# Interface substitutions in a nanobody against a Sushi domain-containing protein

The target is a Sushi domain-containing protein from Actinomycetota.

Target sequence: MVNRQVKEPTAFTSPSGNVGCHLDASVARCDIRERSWAPPLRPASCEFAYGQGMTLRPGRPAEFVCSGDSALGVGAELGYGDSITAGTLRCESADTGITCRDTKTRHGFTLSRQAYHLF

Starting nanobody, numbered sequentially along the chain: QVQLVESGGGSVQAGGSLRLSCAASGRTFRLLRMAWFRQAPGKERENVAVISKNGKYTYYAESVKGRFTISRDNAKNTVYLQMNSLKPEDTAVYYCAAALYTDYYENFEEDASYWGQGTQVTVSS

Modelled complex:
Amino acid sequence: MVNRQVKEPTAFTSPSGNVGCHLDASVARCDIRERSWAPPLRPASCEFAYGQGMTLRPGRPAEFVCSGDSALGVGAELGYGDSITAGTLRCESADTGITCRDTKTRHGFTLSRQAYHLF
Amino acid sequence: QVQLVESGGGSVQAGGSLRLSCAASGRTFRLLRMAWFRQAPGKERENVAVISKNGKYTYYAESVKGRFTISRDNAKNTVYLQMNSLKPEDTAVYYCAAALYTDYYENFEEDASYWGQGTQVTVSS
């Protein structure tokens, strides 16, 4: 088990590469390649791709990304049981998916091929 | 730690051109969305232009559309602002800024985590 703290923008992936994440103290963002679930309907305010990922900012609830770029395919593997932390944002890898949470507010998300959860 | 250093500022007559550069330190430039901001004396800082990580998407303030072009060179860890047809109202300190993620390029300032020290641009009539 490796728990790592970072001070700079950092990229990492799930062991299979199906989930890719970018993390710094201001935001955790994870995108997913293959999923069995359907995202919510794209909001009218979103001019970009929607439903491919989640974002979490300190002090705010997690939400789906609206973005024309991707967090996939970059960064080192975060092995099952390992975690990475930037400020109050902590992301943890498990065989059930990647979970990112704000350790102060407890807001977060879990993202996997089988399911998503915003909390 | 990401550090941003602007250069290329100076004095120019109205109608002239300048090119600003912003060099980023570290290995993480390719992960960052980049922007230029400016602040004139007595005014609030305003977003001038934003560019996505891969350069595919850009945003420009209405006051500079058609005159200014933002670009980036990821091999050199540098973002540029080409400023053409300059006007006295473009006089300001220009700042380079970066964010790991932003939903709305026009609201970049709230998402930006890294800022340069600024470079002065002065446009005389």
């Amino acid at each position: 088990m490796v728990n790592r703290q970072v001070k700079e923008p950092t990229a990492f992936t799930s062991p299979s590469g199906n989930v890719g994440c970018h993390l710094d103290a201001s935001v955790a963002r994870c995108d997913i390649r293959e999923r069995s679930w359907a995202p919510p309907l794209r909001p009218a305010s979103c001019e970009f791709a929607y439903g491919q990922g989640m974002t979490l900012r300190p002090g705010r609830p997690a939400e789906f990304v609206c973005s024309g770029d991707s967090a996939l395919g970059v960064g080192a593997e975060l092995g099952y049981g390992d975690s990475i932390t930037a400020g109050t944002l902590r992301c943890e890898s498990a065989d059930t998916g990647i979970t990112c949470r704000d350790t102060k507010t407890r807001h977060g998300f879990t993202l996997s091929r089988q399911a998503y959860h915003l909390f | 730690q990401v550090q941003l250093v602007e250069s290329g500022g100076g004095s120019v007559q109205a109608g002239g051109s300048l090119r600003l550069s912003c060099a980023a330190s570290g290995r993480t430039f390719r992960l960052l969305r980049m922007a230029w901001f400016r602040q004139a004396p007595g005014k609030e800082r305003e977003n001038v232009a934003v560019i996505s990580k891969n350069g595919k998407y850009t945003y420009y303030a209405e006051s500079v559309k058609g005159r200014f072009t933002i670009s980036r060179d990821n091999a050199k860890n540098t973002v540029y602002l080409q400023m053409n047809s300059l006007k006295p109202e473009d006089t300001a300190v220009y700042y380079c800024a970066a964010a790991l993620y932003t939903d709305y390029y026009e609201n970049f300032e709230e998402d930006a985590s890294y800022w340069g020290q600024g470079t002065q641009v002065t446009v005389s009539s």

All structures and outcomes described here come from computational predictions of the interface, not from measurement.

## The CDR loops across the target face

The L31G/Y57I mutant is predicted to bind far less tightly than the starting design, which is the initial running best. In CDR1, Leu31 rests against target Pro9, Thr10, Ala11 and His22, while Tyr57 in CDR2 lies on target Phe48 and Gly68. Glycine removes the leucine side chain and makes the loop more flexible, and isoleucine replaces a flat ring with a branched group. The mutant cannot be placed reliably on the target, and either change could be responsible.

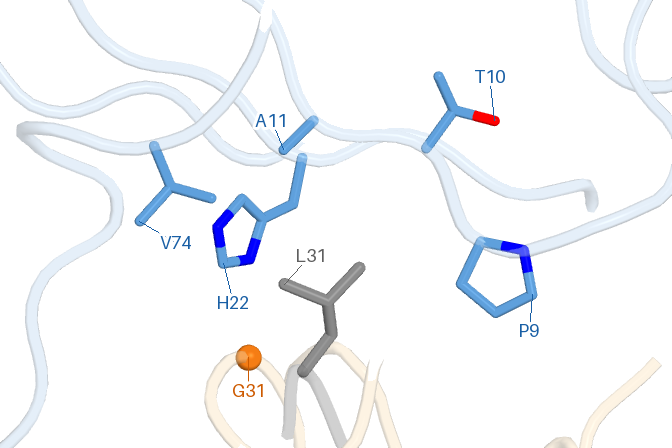
L31G beside target Pro9, Thr10, Ala11 and His22, with the old side chain in gray, the new residue in orange and the target residues in blue. The close-ups each come from a single predicted structure, whose polar contacts are dashed; the text counts only contacts that most of the models share.

Should R33P/D103S be made, recognition of the target is expected to deteriorate sharply. Binder Arg33 forms a salt bridge with target Asp69 and a hydrogen bond to Ser67, and binder Asp103 pairs with target Arg57. Neither replacement carries a charge, and proline also restricts the backbone at the end of CDR1. No dependable binding geometry emerges, so this mutant does not separate the two effects.

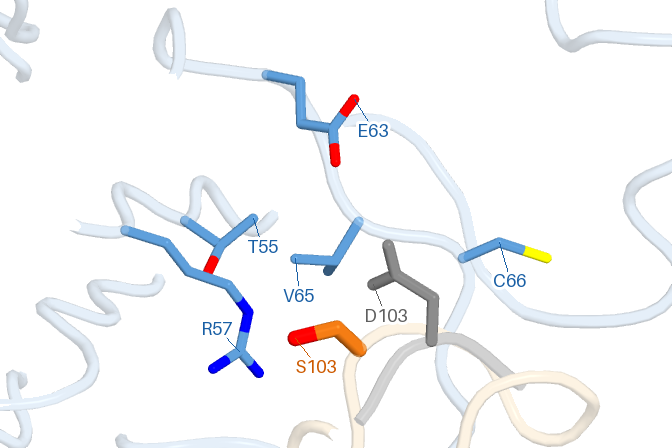
D103S with target Arg57, Glu63 and Cys66.

The computed verdict on L100Y/Y101Q is greatly reduced binding. In CDR3, Leu100 sits against target His22, Leu23, Asp24 and Val27. Its neighbor Tyr101 covers target Val27, Arg29, Thr55, Arg57 and Val65, with hydrogen bonds from its own backbone to Arg57 and to the backbone of Cys66. The mutant has no settled position on the target. Tyrosine may be too bulky at 100, and glutamine may offer too little packing surface at 101.

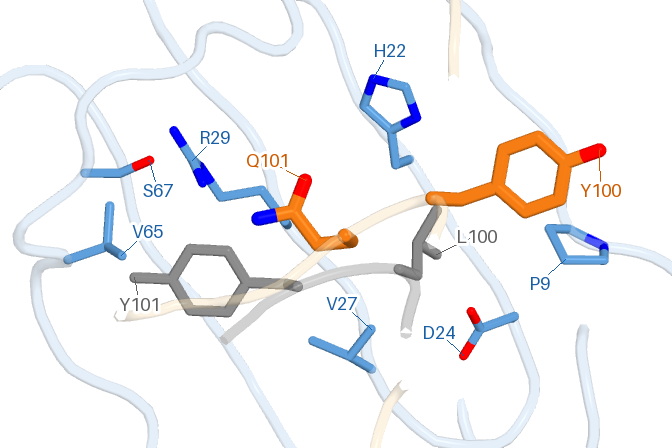
L100Y/Y101Q with target His22, Asp24, Val27, Arg29 and Val65.

For T28L/Y101F, the prediction is that it binds the target worse. Binder Leu28 touches target Thr10, where Thr28 touched Pro9. Binder Phe101 keeps its packing on target Val27, Thr55 and Val65 and adds Ser67, but loses the packing on Arg29 and Arg57 and the hydrogen bond to Cys66. The bond from binder Arg33 to target Ser67 also disappears. The missing tyrosine hydroxyl is a plausible cause, although T28L may contribute.

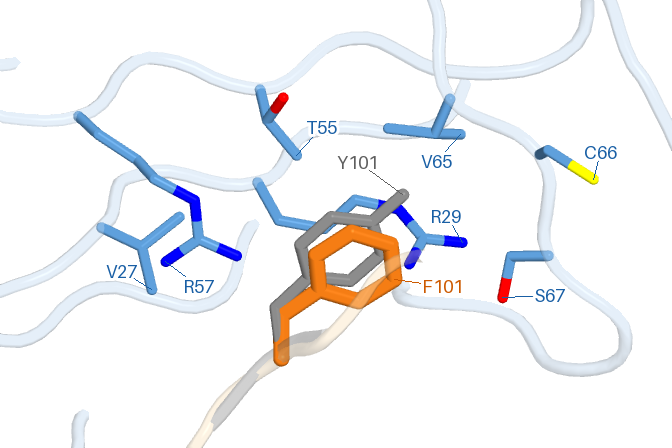
Y101F with target Val27, Arg29, Thr55, Arg57 and Cys66.

Taken as a pair, L31I/L32W is expected to bind far less tightly than the running best. Both binder leucines contact target Pro9, and Leu31 extends to target Thr10, Ala11 and His22. The replacements are still hydrophobic, yet no reliable complex is predicted. Isoleucine branches closer to the backbone and tryptophan is much larger, which suggests that shape matters at one or both positions.

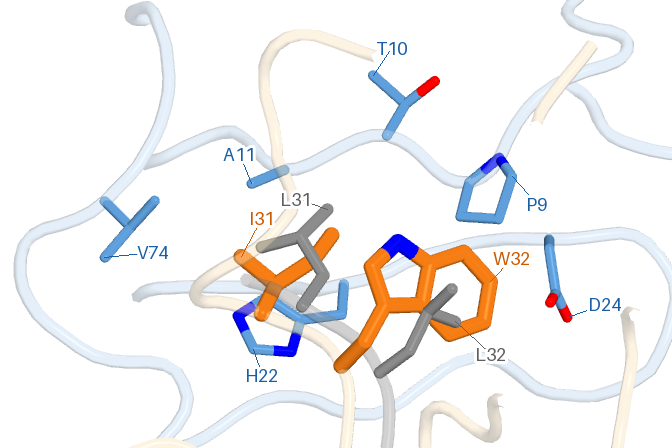
L31I/L32W with target Pro9, Thr10, Ala11 and His22.

Grafting L32V/Y104L onto the running best greatly loosens its modelled grip on the target. Binder Val32 still meets target Pro9, as Leu32 did. Binder Tyr104 only grazes target Ser45, and Leu104 makes no persistent contact. These small differences do not explain so large a loss.

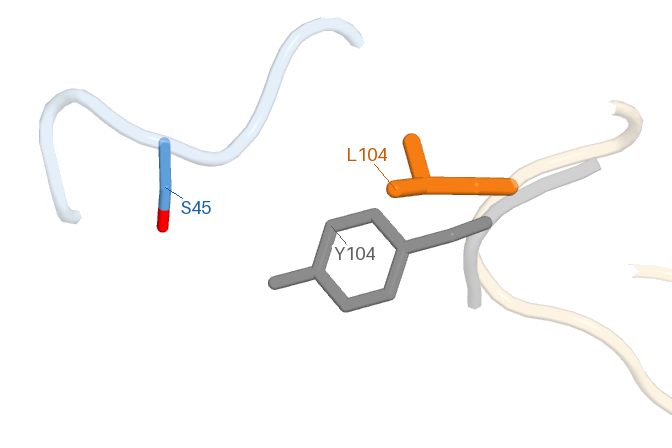
Y104L with target Ser45.

## CDR3 and the surface around target Val27 and Arg57

The L100Q/Y101V mutant should, by prediction, bind far less tightly than the running best. Glutamine brings a polar amide to the site where binder Leu100 packs against target Leu23 and Val27. Valine is probably too short to span the surface covered by binder Tyr101, and it has no hydroxyl for hydrogen bonding. The mutant's placement is uncertain, so both explanations remain inferences.

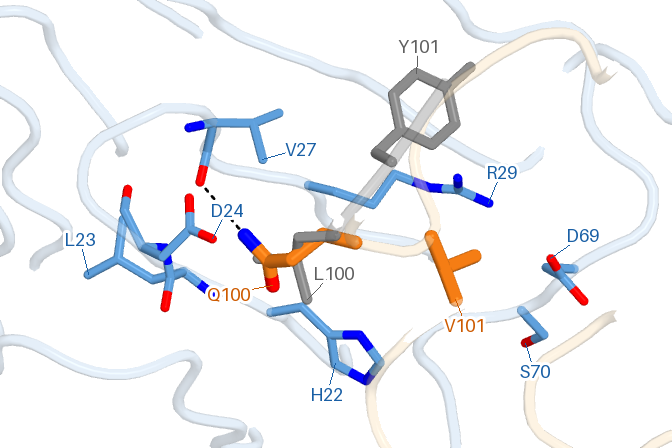
L100Q/Y101V with target His22, Leu23, Asp24, Val27 and Arg29.

Should D103S/E110K be made, recognition of the target is predicted to improve, and this mutant becomes the running best. Binder Asp103 has a salt bridge with target Arg57 but also lies close to the negative charge of target Glu63. Ser103 gives up both interactions and rests on target Cys66, while binder Tyr101 loses contact with target Val65. Neither Glu110 nor Lys110 in the binder touches the target steadily.

Relief of charge repulsion may outweigh the lost salt bridge, though an indirect effect of E110K cannot be excluded. Because D103S is tolerated here, proline becomes the likelier cause of the loss with R33P/D103S.

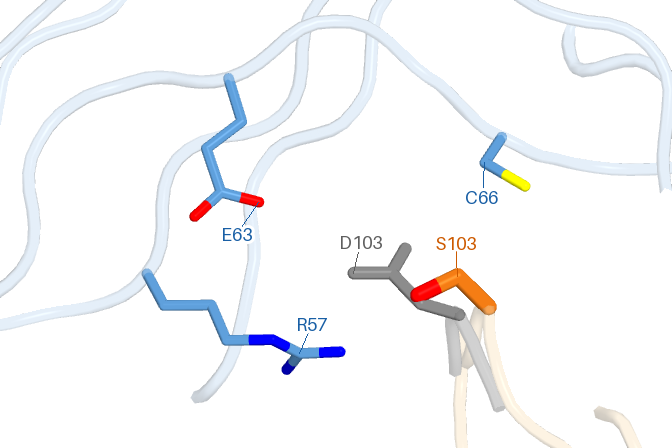
D103S with target Arg57, Glu63 and Cys66.

The predicted verdict on L100F/Y104S is much weaker binding. In the running best, binder Tyr104 both touches and hydrogen-bonds to target Ser45, which a serine may be too short to reach. Phenylalanine keeps position 100 nonpolar but puts a rigid ring where leucine fits against target His22, Leu23, Asp24 and Val27. As with the earlier Tyr100 mutant, no trustworthy arrangement is found, consistent with a site that accommodates rings poorly.

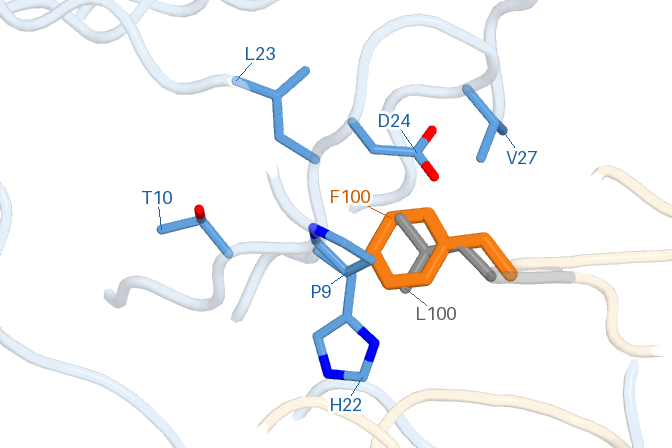
L100F with target His22, Leu23, Asp24 and Val27.

For L100Y/S113Y, the computed result is that it binds the target far worse. Binder Ser113 makes a hydrogen bond to target Ser26, and tyrosine would hold its hydroxyl much farther from the backbone. Binder Leu100 again gives way to an aromatic residue beside target His22 and Val27. The complex cannot be modelled with confidence, and crowding at either position could account for this.

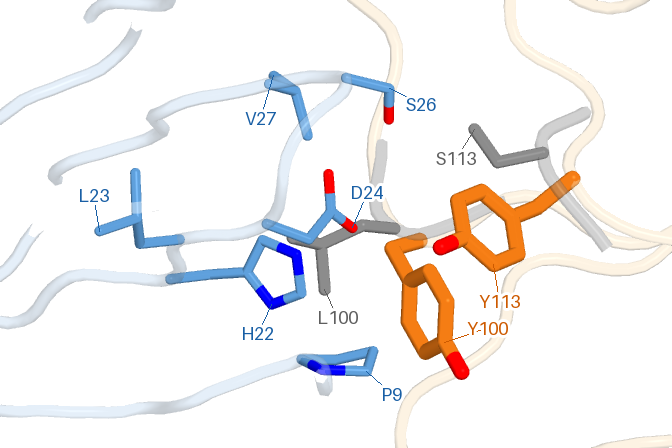
L100Y/S113Y with target His22, Asp24, Ser26 and Val27.

## CDR2 and CDR3 contacts

Taken together, Y57I/D111Y may well bind as tightly as the running best, according to the prediction, and neither substitution is carried forward. Binder Ile57 keeps the contact that Tyr57 makes with target Gly68. Binder Tyr111 still lies against target Arg57 but lacks the salt bridge made by Asp111.

Elsewhere, binder Tyr104 gains packing on target Phe48 while losing its hydrogen bond to Ser45, and binder Tyr105 gains target Ser45 and Cys66. Binder Arg33 loses both its salt bridge with target Asp69 and its unfavorable approach to Arg29. Gains and losses appear to balance. Tolerance of Y57I here also points to glycine as the main problem in L31G/Y57I.

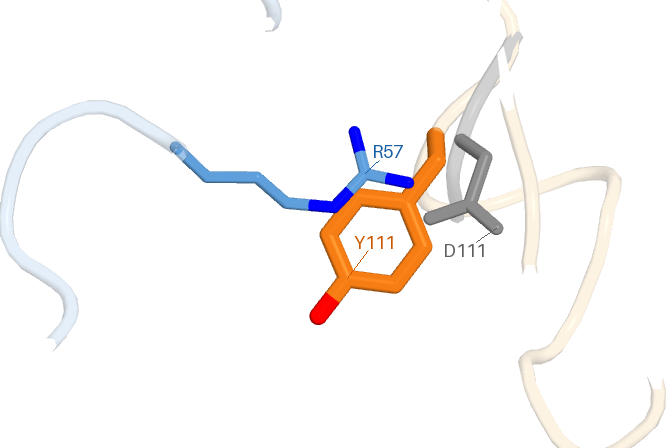
D111Y with target Arg57.

Grafting L100Q/Y114L onto the running best is predicted to loosen its grip severely. Binder Tyr114 leans on target Pro9 and hydrogen-bonds to Asp24, a bond that a leucine side chain cannot make. Glutamine at 100 is close to leucine in size but is probably too polar for the packing around target Leu23 and Val27. With no well-defined complex, the loss cannot be divided between the two substitutions.

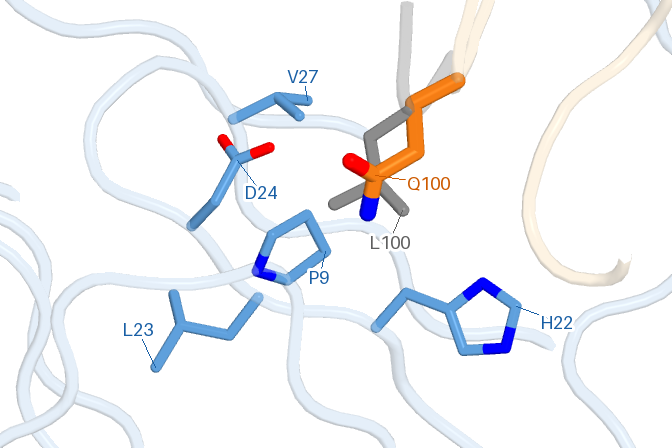
L100Q with target His22, Leu23, Asp24 and Val27.

The K53R/L100Y mutant is expected to bind far less tightly than the running best. Binder Lys53 lies along target Asp69 and donates a hydrogen bond to the backbone of Ser70. Arginine preserves the charge with a broader end group, but its fit cannot be judged because the mutant has no reliable placement. Every mutant containing L100Y behaves this way, which makes that substitution the stronger suspect.

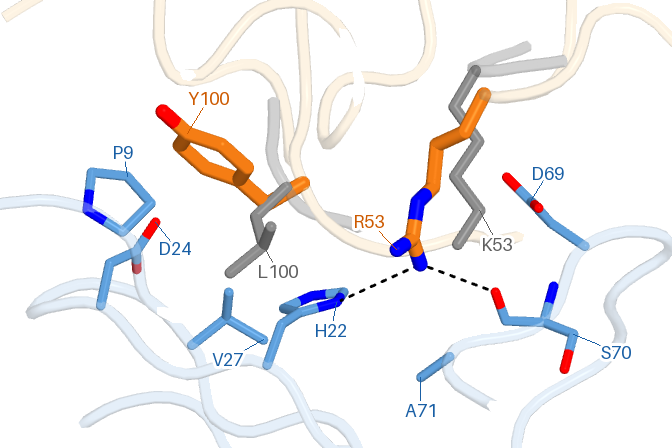
K53R/L100Y with target His22, Val27, Asp69 and Ser70.

Should Y101H/Y104F be made, modelled recognition of the target deteriorates. Binder His101 keeps the packing on target Arg29 and Thr55 and the backbone bond to Arg57, and adds a hydrogen bond to Arg29. It no longer reaches target Val27 or bonds to Cys66. Binder Phe104 meets target Phe48 in place of Ser45. Both Phe101 and His101 lose the Cys66 bond in mutants that fare worse, supporting a role for the tyrosine hydroxyl without isolating it.

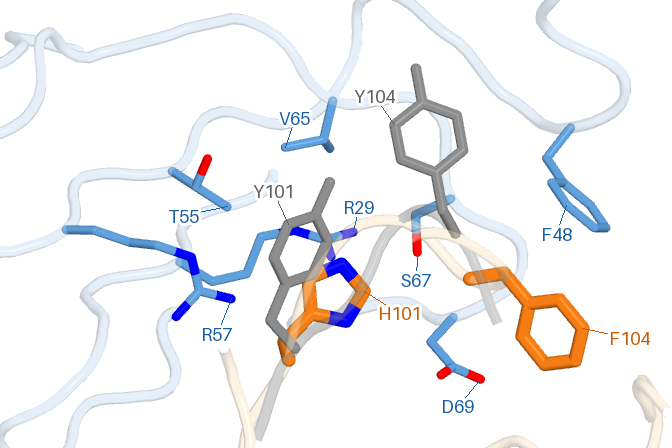
Y101H/Y104F with target Arg29, Phe48, Thr55 and Arg57.

## CDR1 and the edges of the CDR3 patch

The computed verdict on R30S/Y104N is improved binding, and both substitutions join D103S/E110K in the running best. Binder position 30 has no lasting target contact as either arginine or serine. Binder Asn104 gives up the packing and hydrogen bond that Tyr104 makes with target Ser45. The contacts do not explain the gain, but they suggest that the Ser45 interaction is dispensable.

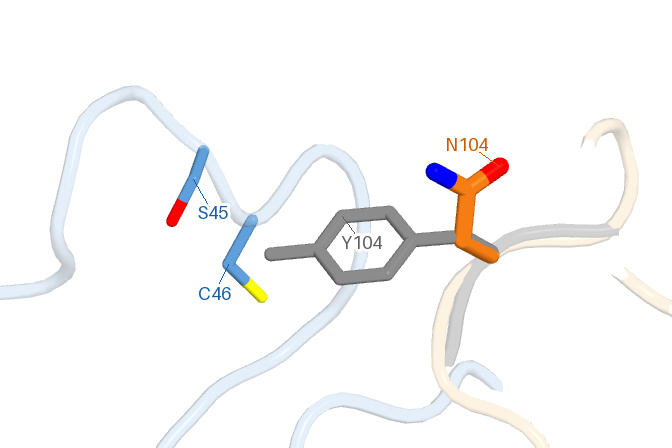
Y104N with target Ser45 and Cys46.

For T28M/L32Q, the prediction is much poorer binding. Binder Met28 retains the contact of Thr28 with target Pro9, but Gln32 only brushes the proline that Leu32 packs against. Binder Leu31 also loses target Thr10, and binder Tyr114 loses its hydrogen bond to target Asp24. A polar residue at 32 may unsettle the cluster around the nonpolar proline ring, although the longer methionine could play a part.

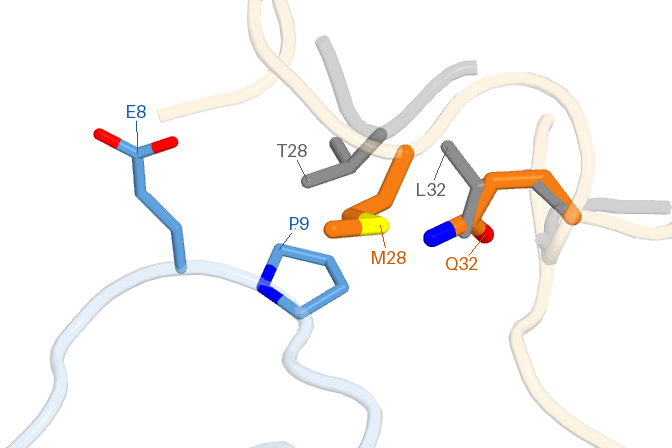
T28M/L32Q with target Glu8 and Pro9.

Taken as a pair, S103D/Y114H is predicted to bind less tightly than the running best. Binder Asp103 keeps the contact with target Cys66 and restores both the salt bridge to Arg57 and the repulsion from Glu63. Binder His114 only skims target Asp24, without the hydrogen bond or the Pro9 packing of Tyr114.

Binder Tyr101 also trades its backbone bond to target Arg57 for packing, binder Asp111 stops packing on that arginine, and binder Ser113 loses its bond to target Ser26. The result fits a preference for a neutral residue at 103, but Y114H could equally be responsible.

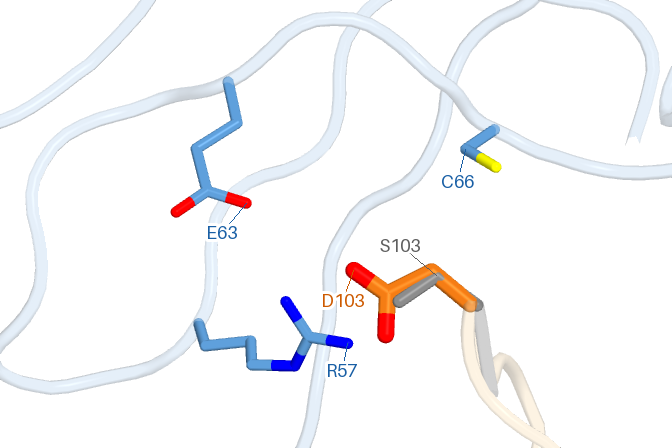
S103D with target Arg57, Glu63 and Cys66.

Grafting L31F/T102F onto the running best greatly weakens its predicted grip. Binder Phe31 keeps target Pro9, Thr10 and Ala11 but loses His22. Binder Thr102 makes only glancing contact with target Arg57 and Cys66, whereas Phe102 packs against target Phe48. Meanwhile, binder Tyr57 loses target Phe48 and Gly68, and binder Ser103 loses target Cys66. The new ring at 102 may displace these contacts, and a poorer fit at 31 may add to the cost.

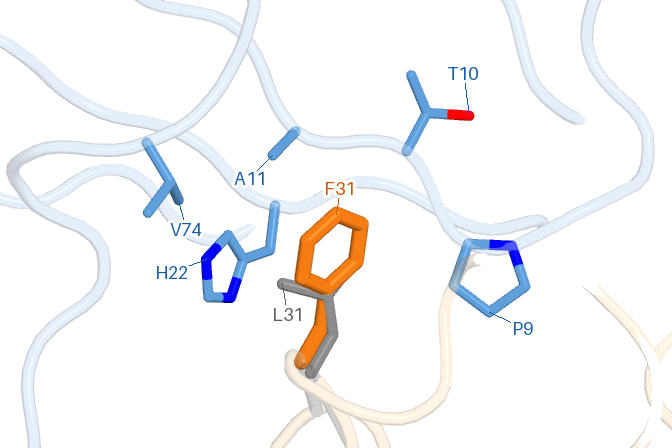
L31F with target Pro9, Thr10, Ala11 and His22.

## The complete interface

The best design overall is R30S/D103S/Y104N/E110K. It has a confidently modelled interface and is predicted to bind far better than the starting nanobody.

Final sequence: QVQLVESGGGSVQAGGSLRLSCAASGRTFSLLRMAWFRQAPGKERENVAVISKNGKYTYYAESVKGRFTISRDNAKNTVYLQMNSLKPEDTAVYYCAAALYTSNYENFEKDASYWGQGTQVTVSS

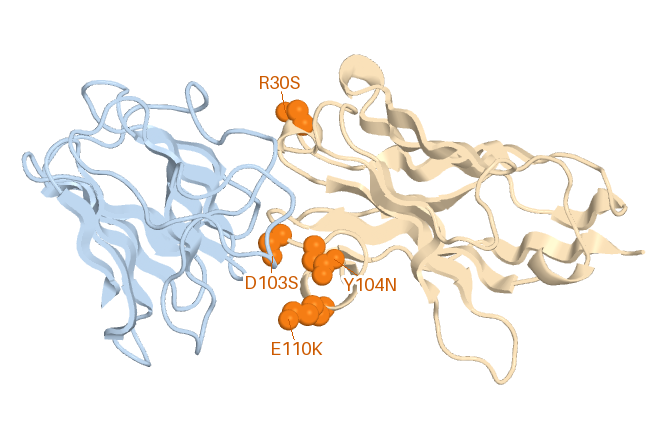
The final complex, with the target in pale blue, the binder in pale orange and the side chains that differ from the start as orange spheres.

The predictions favor a binder that covers target Pro9 and the strand surface around His22 and Val27 with medium-sized aliphatic side chains, here Leu31, Leu32 and Leu100. They also favor tyrosine at binder positions 101 and 114, where ring packing combines with hydrogen bonds to target Cys66 and Asp24, respectively. Around this core, the best design keeps polar links from binder Arg33 to target Asp69, Lys53 to target Ser70, Asp111 to target Arg57 and Ser113 to target Ser26. Because every mutant carries paired substitutions, preferences at single positions are inferred.

The room for change lies outside the core. The predictions favor a small neutral residue at binder position 103, near target Glu63, together with Lys110, even though that lysine ends up near target Arg60. They also favor binder Ser30 with Asn104, and tolerate Ile57 with Tyr111. They argue against aromatic or polar replacements of Leu100, changes in size, branching or polarity at Leu31 and Leu32, proline at 33, a bulky ring at 102, and loss of either Tyr101 or Tyr114.